# Mutating a minibinder against a T5 Orf172 domain protein

The target is the Bacteriophage T5 Orf172 DNA-binding domain-containing protein from Actinomycetes.

Target sequence: MKAGGLATAQQRLTRVVERVATNGRMIQLAITPEYHGLRMRELELAARHQAAVQAAKEAEREERARLREEKRVEDELRRAREKLDKEREHYANALAALQARGDDAGAADLRAKLEQIDQAIVDVDYRSANVRAGYVYVISNVGAFGESVVKIGMTRRLEPMDRVRELGDASVPFVFDVHALFFSEDAFGIETMLHRHFAEQRVNRINTRREFFYATPDQVLDVLREHNVALVEYTTEAAAEEFRASRELRAMKV

Starting binder: MPRLTRAERRQRRELLRDLEEAISRLRKSEKGSPEYIILYEEITLIVEELKELGDPDPIAYFRAAR

The predicted pose of the binder on its target:
């Protein structure tokens, strides 16, 4: 029996019980209340089993998605590191050539570039070593969910809009509105704090790993301010509106 | 048109059946309701798995049907 079919099955059972009583009136034949109740309980147990099977299936899908995202981030960081290593070698070789011919002005330019590359390597290595760092996002889709529903999450991707774009890709015909998208050295801690604060407003009361909440973007921003989330990251709210404008200019079907 | 193993073909058929059922239930639910949002989350996960199997836009058939 599929989920959501319990009420229909119980109505059908009740109609059969009534039909037996009507057809059996001449001989006082009827289904006992005890038997009717036992069959009603049987339907309830079957529905509970089906719900449990469905919940387990959904949990397995969620875990596979989590592992897939972790691998994607790991691969992204590895490729970024490899690219920076190759670039560093290229510019180091070019610097050596300029030094050999005495081009001091050209050498100074390449040293500056190498310093930028070295800093980028430090940044990637930091991100690889600190799994708590990343981007926190607060997103909504008013057309699909209404004004008081937000998704609150984090991503360790180097380009966080790729993740946000994927979240709204094919399951609805419209992209998410981005209310906040900011980097934190402890994005995991911020996400955890927000999920704890809004736990009683979680849309999925059964699966607490799901990240939709009955809250407005303003309520989330108030909580972030109360916890002194870095002011530099708050200035990106204007940039988040620019992300919305940029994404809305892309061709959308709706 | 990716080449799929027999196991992957069976997985894809199951995912498409699950997707069709979830979309059907989503369309019967009220927008913004808990059921709608829960189904949206499930559909997203199914779509992601179908994309990993090589389907570039799993939801396209359902958009065209409506």
């Amino acid at each position: 029996m599929k989920a959501g079919g319990l009420a229909t099955a119980q109505q059908r059972l009740t109609r059969v019980v009534e039909r037996v009583a009507t057809n059996g009136r001449m001989i006082q034949l009827a289904i006992t209340p005890e038997y009717h109740g036992l069959r009603m309980r049987e339907l309830e147990l079957a529905a509970r089993h089906q719900a449990a099977v469905q919940a387990a299936k959904e949990a397995e899908r969620e875990e596979r998605a989590r592992l897939r995202e972790e691998k994607r981030v790991e691969d992204e960081l590895r490729r970024a590191r490899e690219k920076l290593d190759k670039e560093r070698e290229h510019y180091a070789n070019a610097l050596a050539a300029l030094q050999a011919r005495g081009d001091d002005a050209g050498a100074a330019d390449l040293r500056a570039k190498l310093e930028q590359i070295d800093q980028a390597i430090v940044d990637v290595d930091y991100r690889s070593a600190n799994v708590r760092a990343g981007y926190v996002y607060v997103i909504s889709n008013v057309g699909a969910f209404g004004e008081s529903v937000v998704k609150i999450g984090m991503t360790r991707r180097l380009e966080p809009m790729d993740r946000v774009r994927e979240l709204g890709d094919a399951s609805v015909p419209f992209v998410f509105d981005v209310h906040a998208l900011f980097f934190s050295e402890d994005a995991f801690g911020i996400e955890t704090m927000l999920h704890r604060h809004f736990a009683e407003q979680r849309v999925n009361r059964i699966n607490t790993r799901r990240e939709f909440f009955y809250a407005t973007p303003d309520q989330v921003l108030d909580v972030l301010r109360e916890h002194n989330v870095a002011l530099v990251e708050y200035t990106t709210e204007a940039a988040a509106e620019e992300f919305r404008a940029s994404r809305e200019l892309r061709a959308m079907k709706v | 048109m990716p080449r799929l193993t027999r196991a992957e073909r069976r997985q894809r058929r199951e995912l498409l059946r699950d997707l069709e059922e979830a979309i059907s239930r989503l369309r019967k639910s009220e927008k913004g309701s808990p059921e709608y949002i829960i189904l949206y989350e499930e559909i997203t996960l199914i779509v992601e798995e179908l994309k990993e199997l090589g389907d570039p836009d799993p939801i396209a058939y359902f958009r065209a049907a409506r």

All structures and binding outcomes here are computed, and none comes from an experiment.

## S33->N / I37->K / Y40->F / E48->D

In binder helix 2, I37 and Y40 rest on a hydrophobic patch around target F145 and F212, and E48 pairs with target R68 and R163. Loop residue S33 grazes target Y214. What happens when all four change?

Prediction: The variant is predicted to bind far worse. It has no reliable placement on the target, plausibly in part because lysine brings a charge to the hydrophobic patch.

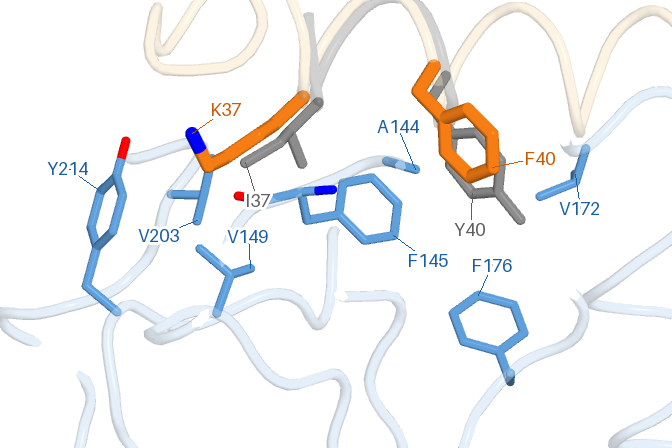
Y40->F and I37->K near target F145, V149 and F176, with old side chains gray, new ones orange and target residues blue. In every panel, a dashed line is a polar contact in that particular model; the description keeps to bonds found in a majority of the models.

## Y40->F / E42->M / L45->Y / E49->T

Binder E42 forms salt bridges with target R61 and R210, E49 with target R61 and R64, and L45 lies against target R61 and E62. How does mutating them along with Y40 turn out?

Prediction: Computed binding goes down sharply, and the binding mode is uncertain. Removing two acids from an arginine-rich surface may contribute, as may the bulk of Y45.

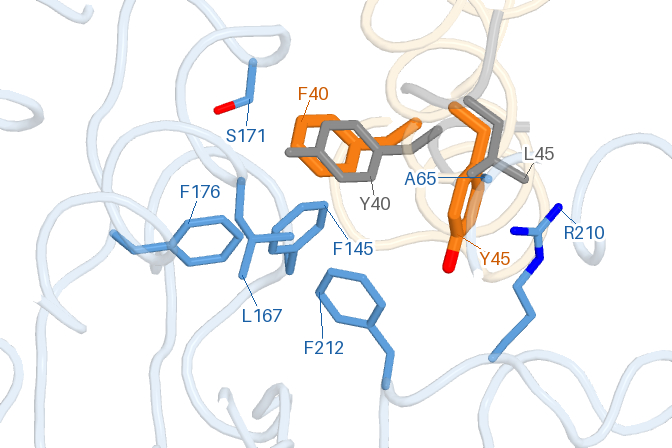
Y40->F and L45->Y with target A65, F145 and F212.

## A64->L

A64, in binder helix 3, has no lasting contact with the target. Does a larger side chain matter?

Prediction: Predicted binding is essentially unchanged. Leucine also finds no steady partner.

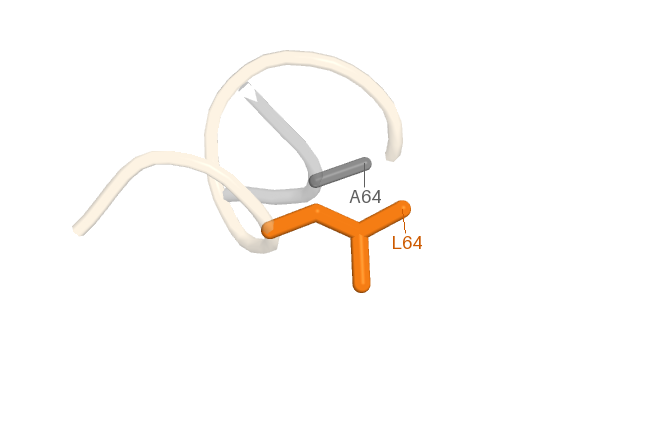
A64->L, with no target residue near enough to show.

## I38->E / Y40->F / E42->D / I59->V

Binder I38 touches target N204, Y40 hydrogen-bonds to the target L167 backbone, E42 bridges two target arginines, and I59 brushes target A170. What does replacing them do?

Prediction: The variant is about level by the score. F40 loses the hydrogen bond but stays on the hydrophobic patch, suggesting that the ring matters more than the hydroxyl. D42 still pairs with target R210.

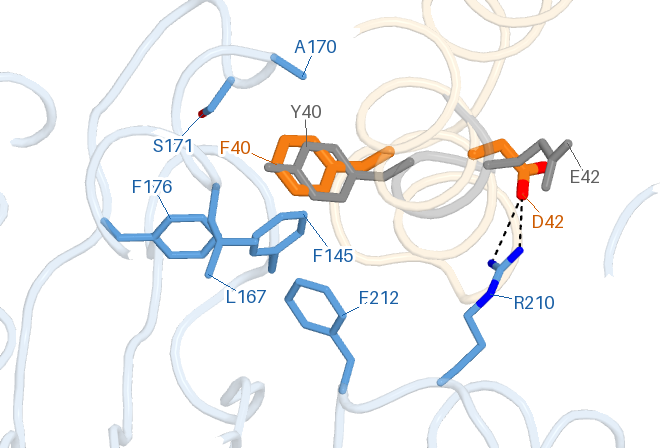
Y40->F and E42->D with target F145, L167 and R210.

## E41->D

E41, in binder helix 2, lies against target F212 and forms a salt bridge with target R210. What if this acid is shortened?

Prediction: Computed binding holds steady. Aspartate keeps both contacts, so either acid appears to serve.

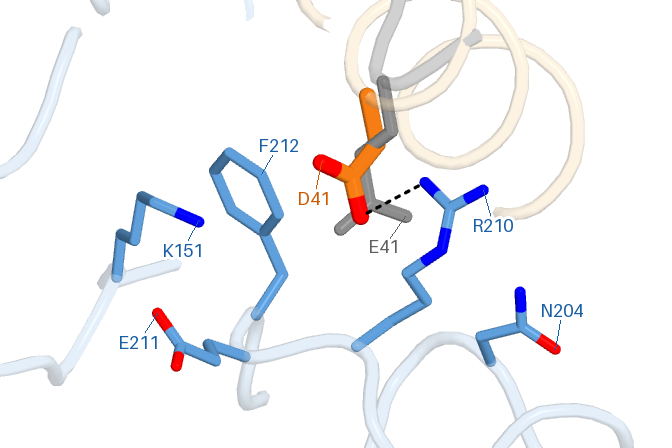
E41->D beside target R210, E211 and F212.

## K31->Q / P34->A / E42->D / E52->F

Binder K31 skims target G143 and A144, and P34 skims target V203 and Y214. E42 pairs with target R61 and R210, while E52 leans on target R68. How does this set fare?

Prediction: Predicted binding is improved, and this variant replaces the start as the working design. F52 lies against target R68, whose flat guanidinium group may suit an aromatic ring. D42 keeps the bridge to target R210, and binder E41 gains a hydrogen bond to the target E211 backbone. No single mutation can be credited.

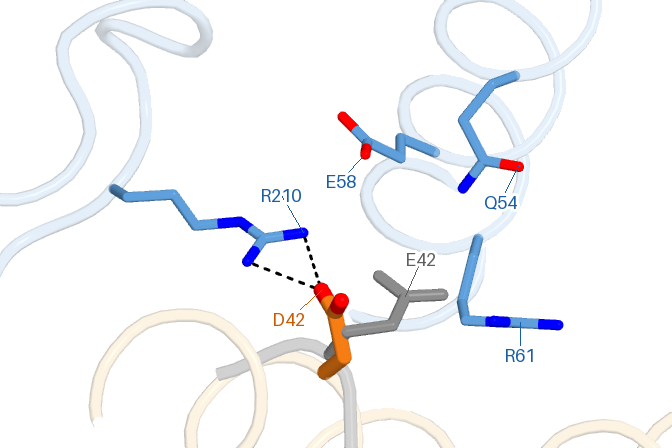
E42->D among target E58, R61 and R210.

## L26->K / A34->K / E41->K / F52->V

Binder L26 lightly touches target S171, and A34 target V203. E41 sits against target R210 and F212, and F52 against target R68. What do three lysines and a valine do?

Prediction: The predicted effect is negative. K26 hydrogen-bonds to the target S171 backbone, but K41 loses the glutamate's contacts and lies near target K151, where repulsion is likely. Binder D42 also loses its bridge to target R210.

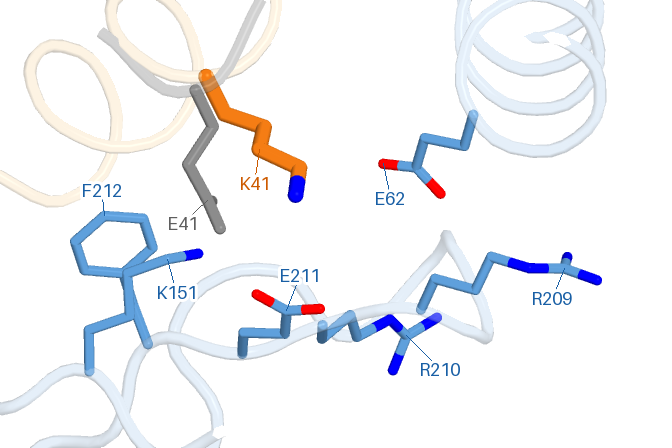
E41->K with target E62, K151 and R210.

## Q11->K / L15->E / G32->E / E41->H

In binder helix 1, Q11 grazes target R64 and L15 target R61. G32 shares a backbone hydrogen bond with target A144, and E41 bonds to the target E211 backbone. What follows from changing them?

Prediction: This variant is far inferior by the score. E15 pairs with target R61 and R64, but both hydrogen bonds vanish and K11 puts a positive charge beside target R64. These costs may outweigh the new salt bridges.

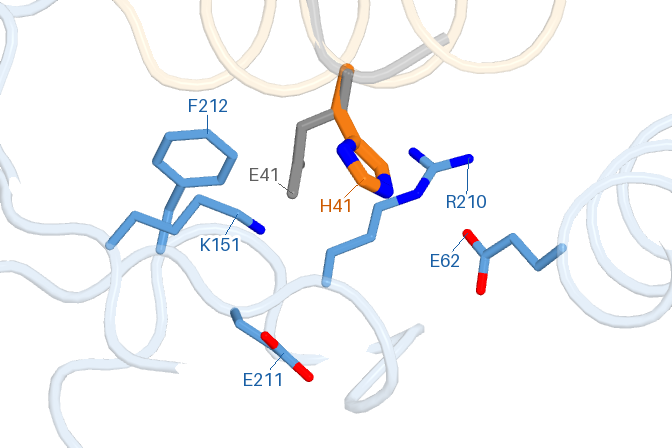
E41->H near target R210, E211 and F212.

## L15->G

Binder L15 makes only glancing contact with target R61. What if its side chain is removed?

Prediction: The variant is predicted to bind better and becomes the working design. G15 itself gains nothing, but binder Q11 settles against target R64 and E49 regains a bridge to target R61. Removing leucine may give these arginines room, though the contacts do not establish the cause.

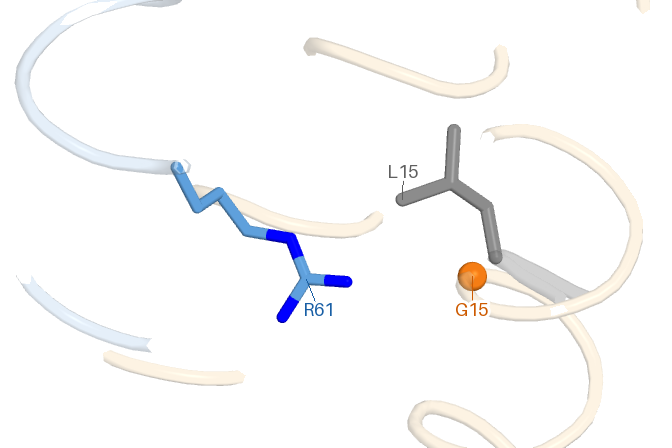
L15->G beside target R61.

## E48->Y

E48, in binder helix 2, pairs with target R163 but also lies near the acidic target E166. How does tyrosine compare?

Prediction: The predicted effect is neutral. Y48 rests on target A65 and E69 and hydrogen-bonds to the latter, apparently an even trade for the salt bridge.

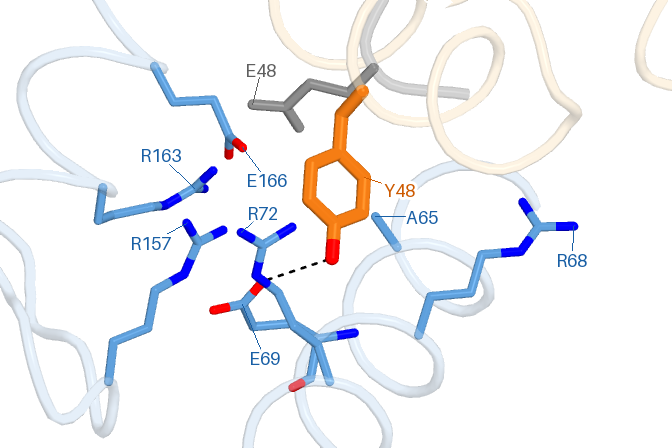
E48->Y with target A65, E69, R163 and E166.

## R27->L / I38->L / I46->W / E49->I

Binder R27 hydrogen-bonds to the target V254 backbone, I38 touches target N204, and I46 touches target R61. E49 bridges target R61, R64 and R68. What comes of a more hydrophobic set?

Prediction: Predicted binding is greatly reduced. W46 and I49 both lie against target R61, but the salt bridges of position 49 are gone and L27 has no steady partner. Nonpolar contact seems a poor substitute for these polar links.

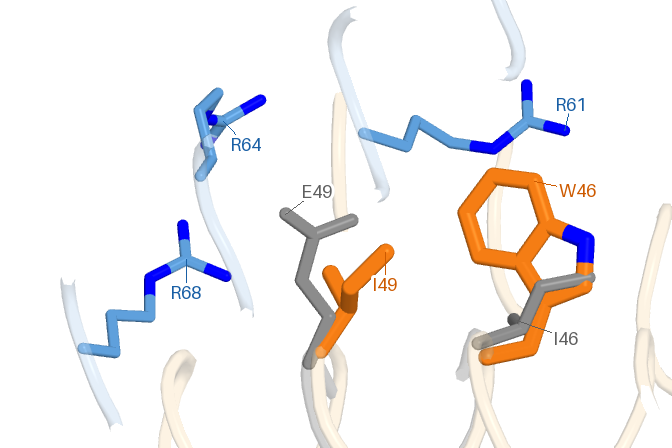
E49->I and I46->W facing target R61, R64 and R68.

## L26->Y

L26, in binder helix 1, just reaches target V254. Does a ring make a difference?

Prediction: Computed binding stays about the same. Y26 only brushes target V172, suggesting a peripheral position.

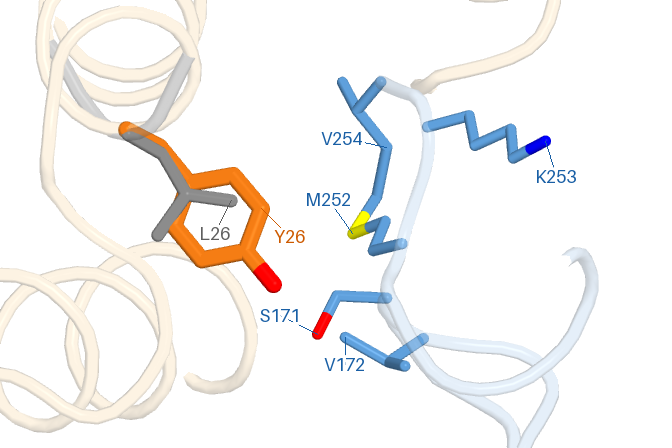
L26->Y near target S171, V172 and V254.

## D18->G / Y36->V / I43->Y / K51->M

Binder D18 pairs with target K57 and R61, and K51 with target D169. Y36 rests on target F145, and I43 skims target A170 and S171. What is the effect of replacing all four?

Prediction: Computed binding goes down steeply. The binder shifts, with Y43 now against target A170 and S171 and V36 still on target F145. The lost salt bridges at positions 18 and 51 are possible causes, as is the smaller side chain at 36.

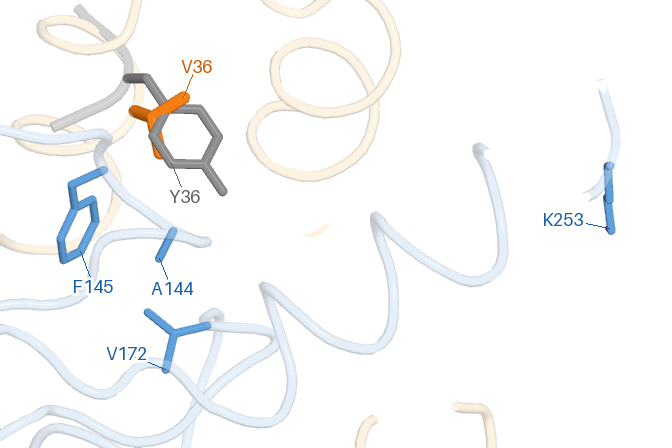
Y36->V with target A144, F145 and V172.

## T44->H / E48->Q / E49->R / I59->K

Binder T44 grazes target L167, E48 pairs with target R163, E49 bridges three target arginines, and I59 rests on target A170. How does a more positive surface fare?

Prediction: It is predicted to bind worse. H44 meets target E166 and L167, and K59 hydrogen-bonds to the target A170 backbone. However, Q48 forms no salt bridge, and R49 faces target R64 and R68, probably turning attraction into repulsion.

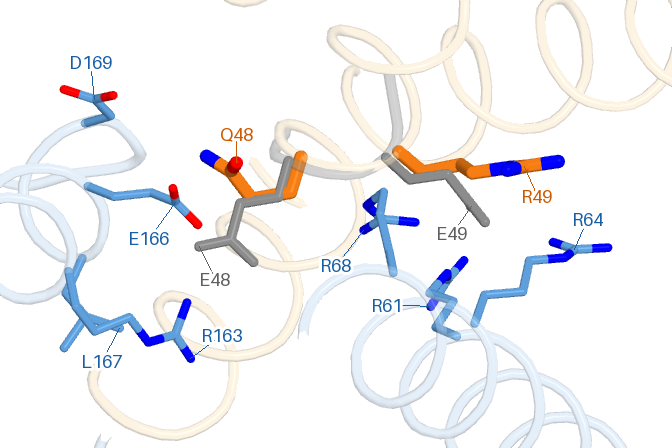
E49->R and E48->Q with target R64, R68, R163 and E166.

## R66->H

R66, at the binder's C-terminus, has slight contact with target V254. What does histidine do here?

Prediction: The two designs are comparable by the score. H66 makes no lasting contact, so the arginine probably contributes little.

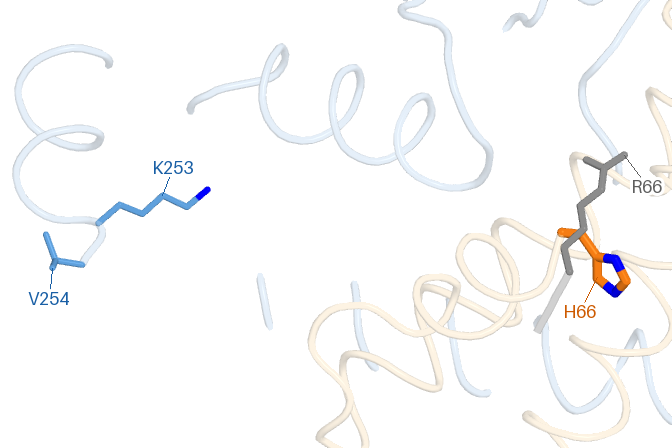
R66->H near target K253 and V254.

## E41->A

Binder E41 lies against target R210 and F212 and hydrogen-bonds to the target E211 backbone. What if it is trimmed to alanine?

Prediction: Predicted binding is reduced. A41 scarcely reaches target R210 and F212, and the hydrogen bond is lost. As the only mutation, it points to a real contribution from the glutamate side chain in the model.

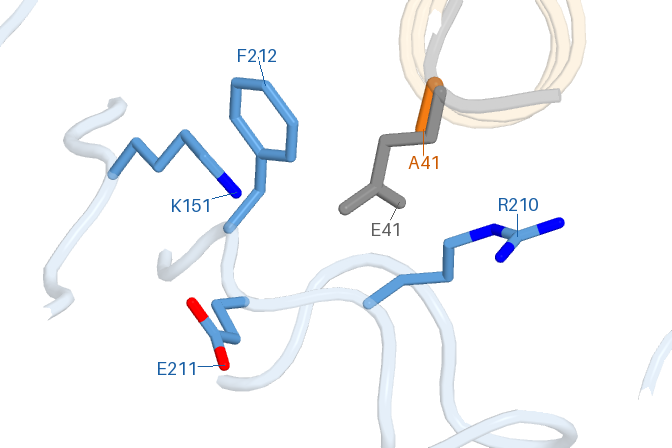
E41->A beside target R210, E211 and F212.

## E14->L / Q31->R / E49->K / F52->R

Binder E14 brushes target R61, and Q31 hydrogen-bonds to the target G143 backbone. E49 pairs with target R61, R64 and R68, the last of which also supports binder F52. What do a leucine and three basic residues bring?

Prediction: The predicted effect is strongly negative. R31 keeps the hydrogen bond, but L14 and K49 have no steady partners, and R52 sits against the like-charged target R68. Positive charge again seems ill suited to this arginine cluster.

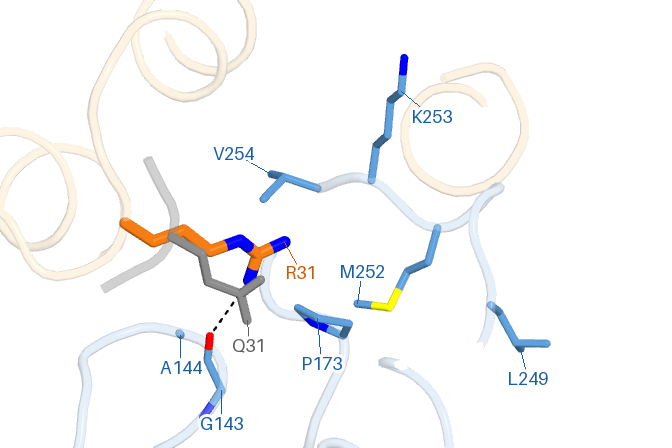
Q31->R with target G143, A144 and P173.

## What does this target want from a binder?

The best design carries L15->G / K31->Q / P34->A / E42->D / E52->F. It is predicted to bind far better than the start, with a confidently modelled interface.

Final binder: MPRLTRAERRQRREGLRDLEEAISRLRKSEQGSAEYIILYEDITLIVEELKFLGDPDPIAYFRAAR

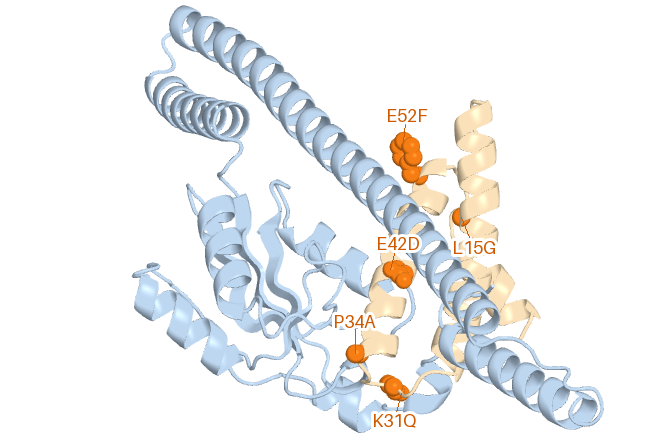
The final complex, with the target pale blue, the binder pale orange and side chains that differ from the start as orange spheres.

The predictions favor an interface carried by binder helix 2. Its Y36, I37 and Y40 cover the hydrophobic patch around target F145 and F212. Position 37 appears to need a nonpolar side chain, and 36 and 40 aromatic ones, although these are only mutated in combination.

Beside that patch, the predictions favor acids. The clearest case is binder position 41, where aspartate matches glutamate in the starting design and alanine later falls short. Binder D42 pairs with target R210, D18 with target K57 and R61, and E49 with target R61, R64 and R68. Glycine is preferred to leucine at binder position 15, while F52 against target R68 belongs to a favorable group of mutations.

The predictions argue against charge in the hydrophobic patch, basic residues facing the target's arginines, and giving up the acids at binder positions 41 and 49. Every variant that replaces E49 is predicted to bind worse, though each carries other mutations too. The single mutations at binder positions 26, 48, 64 and 66 make little computed difference.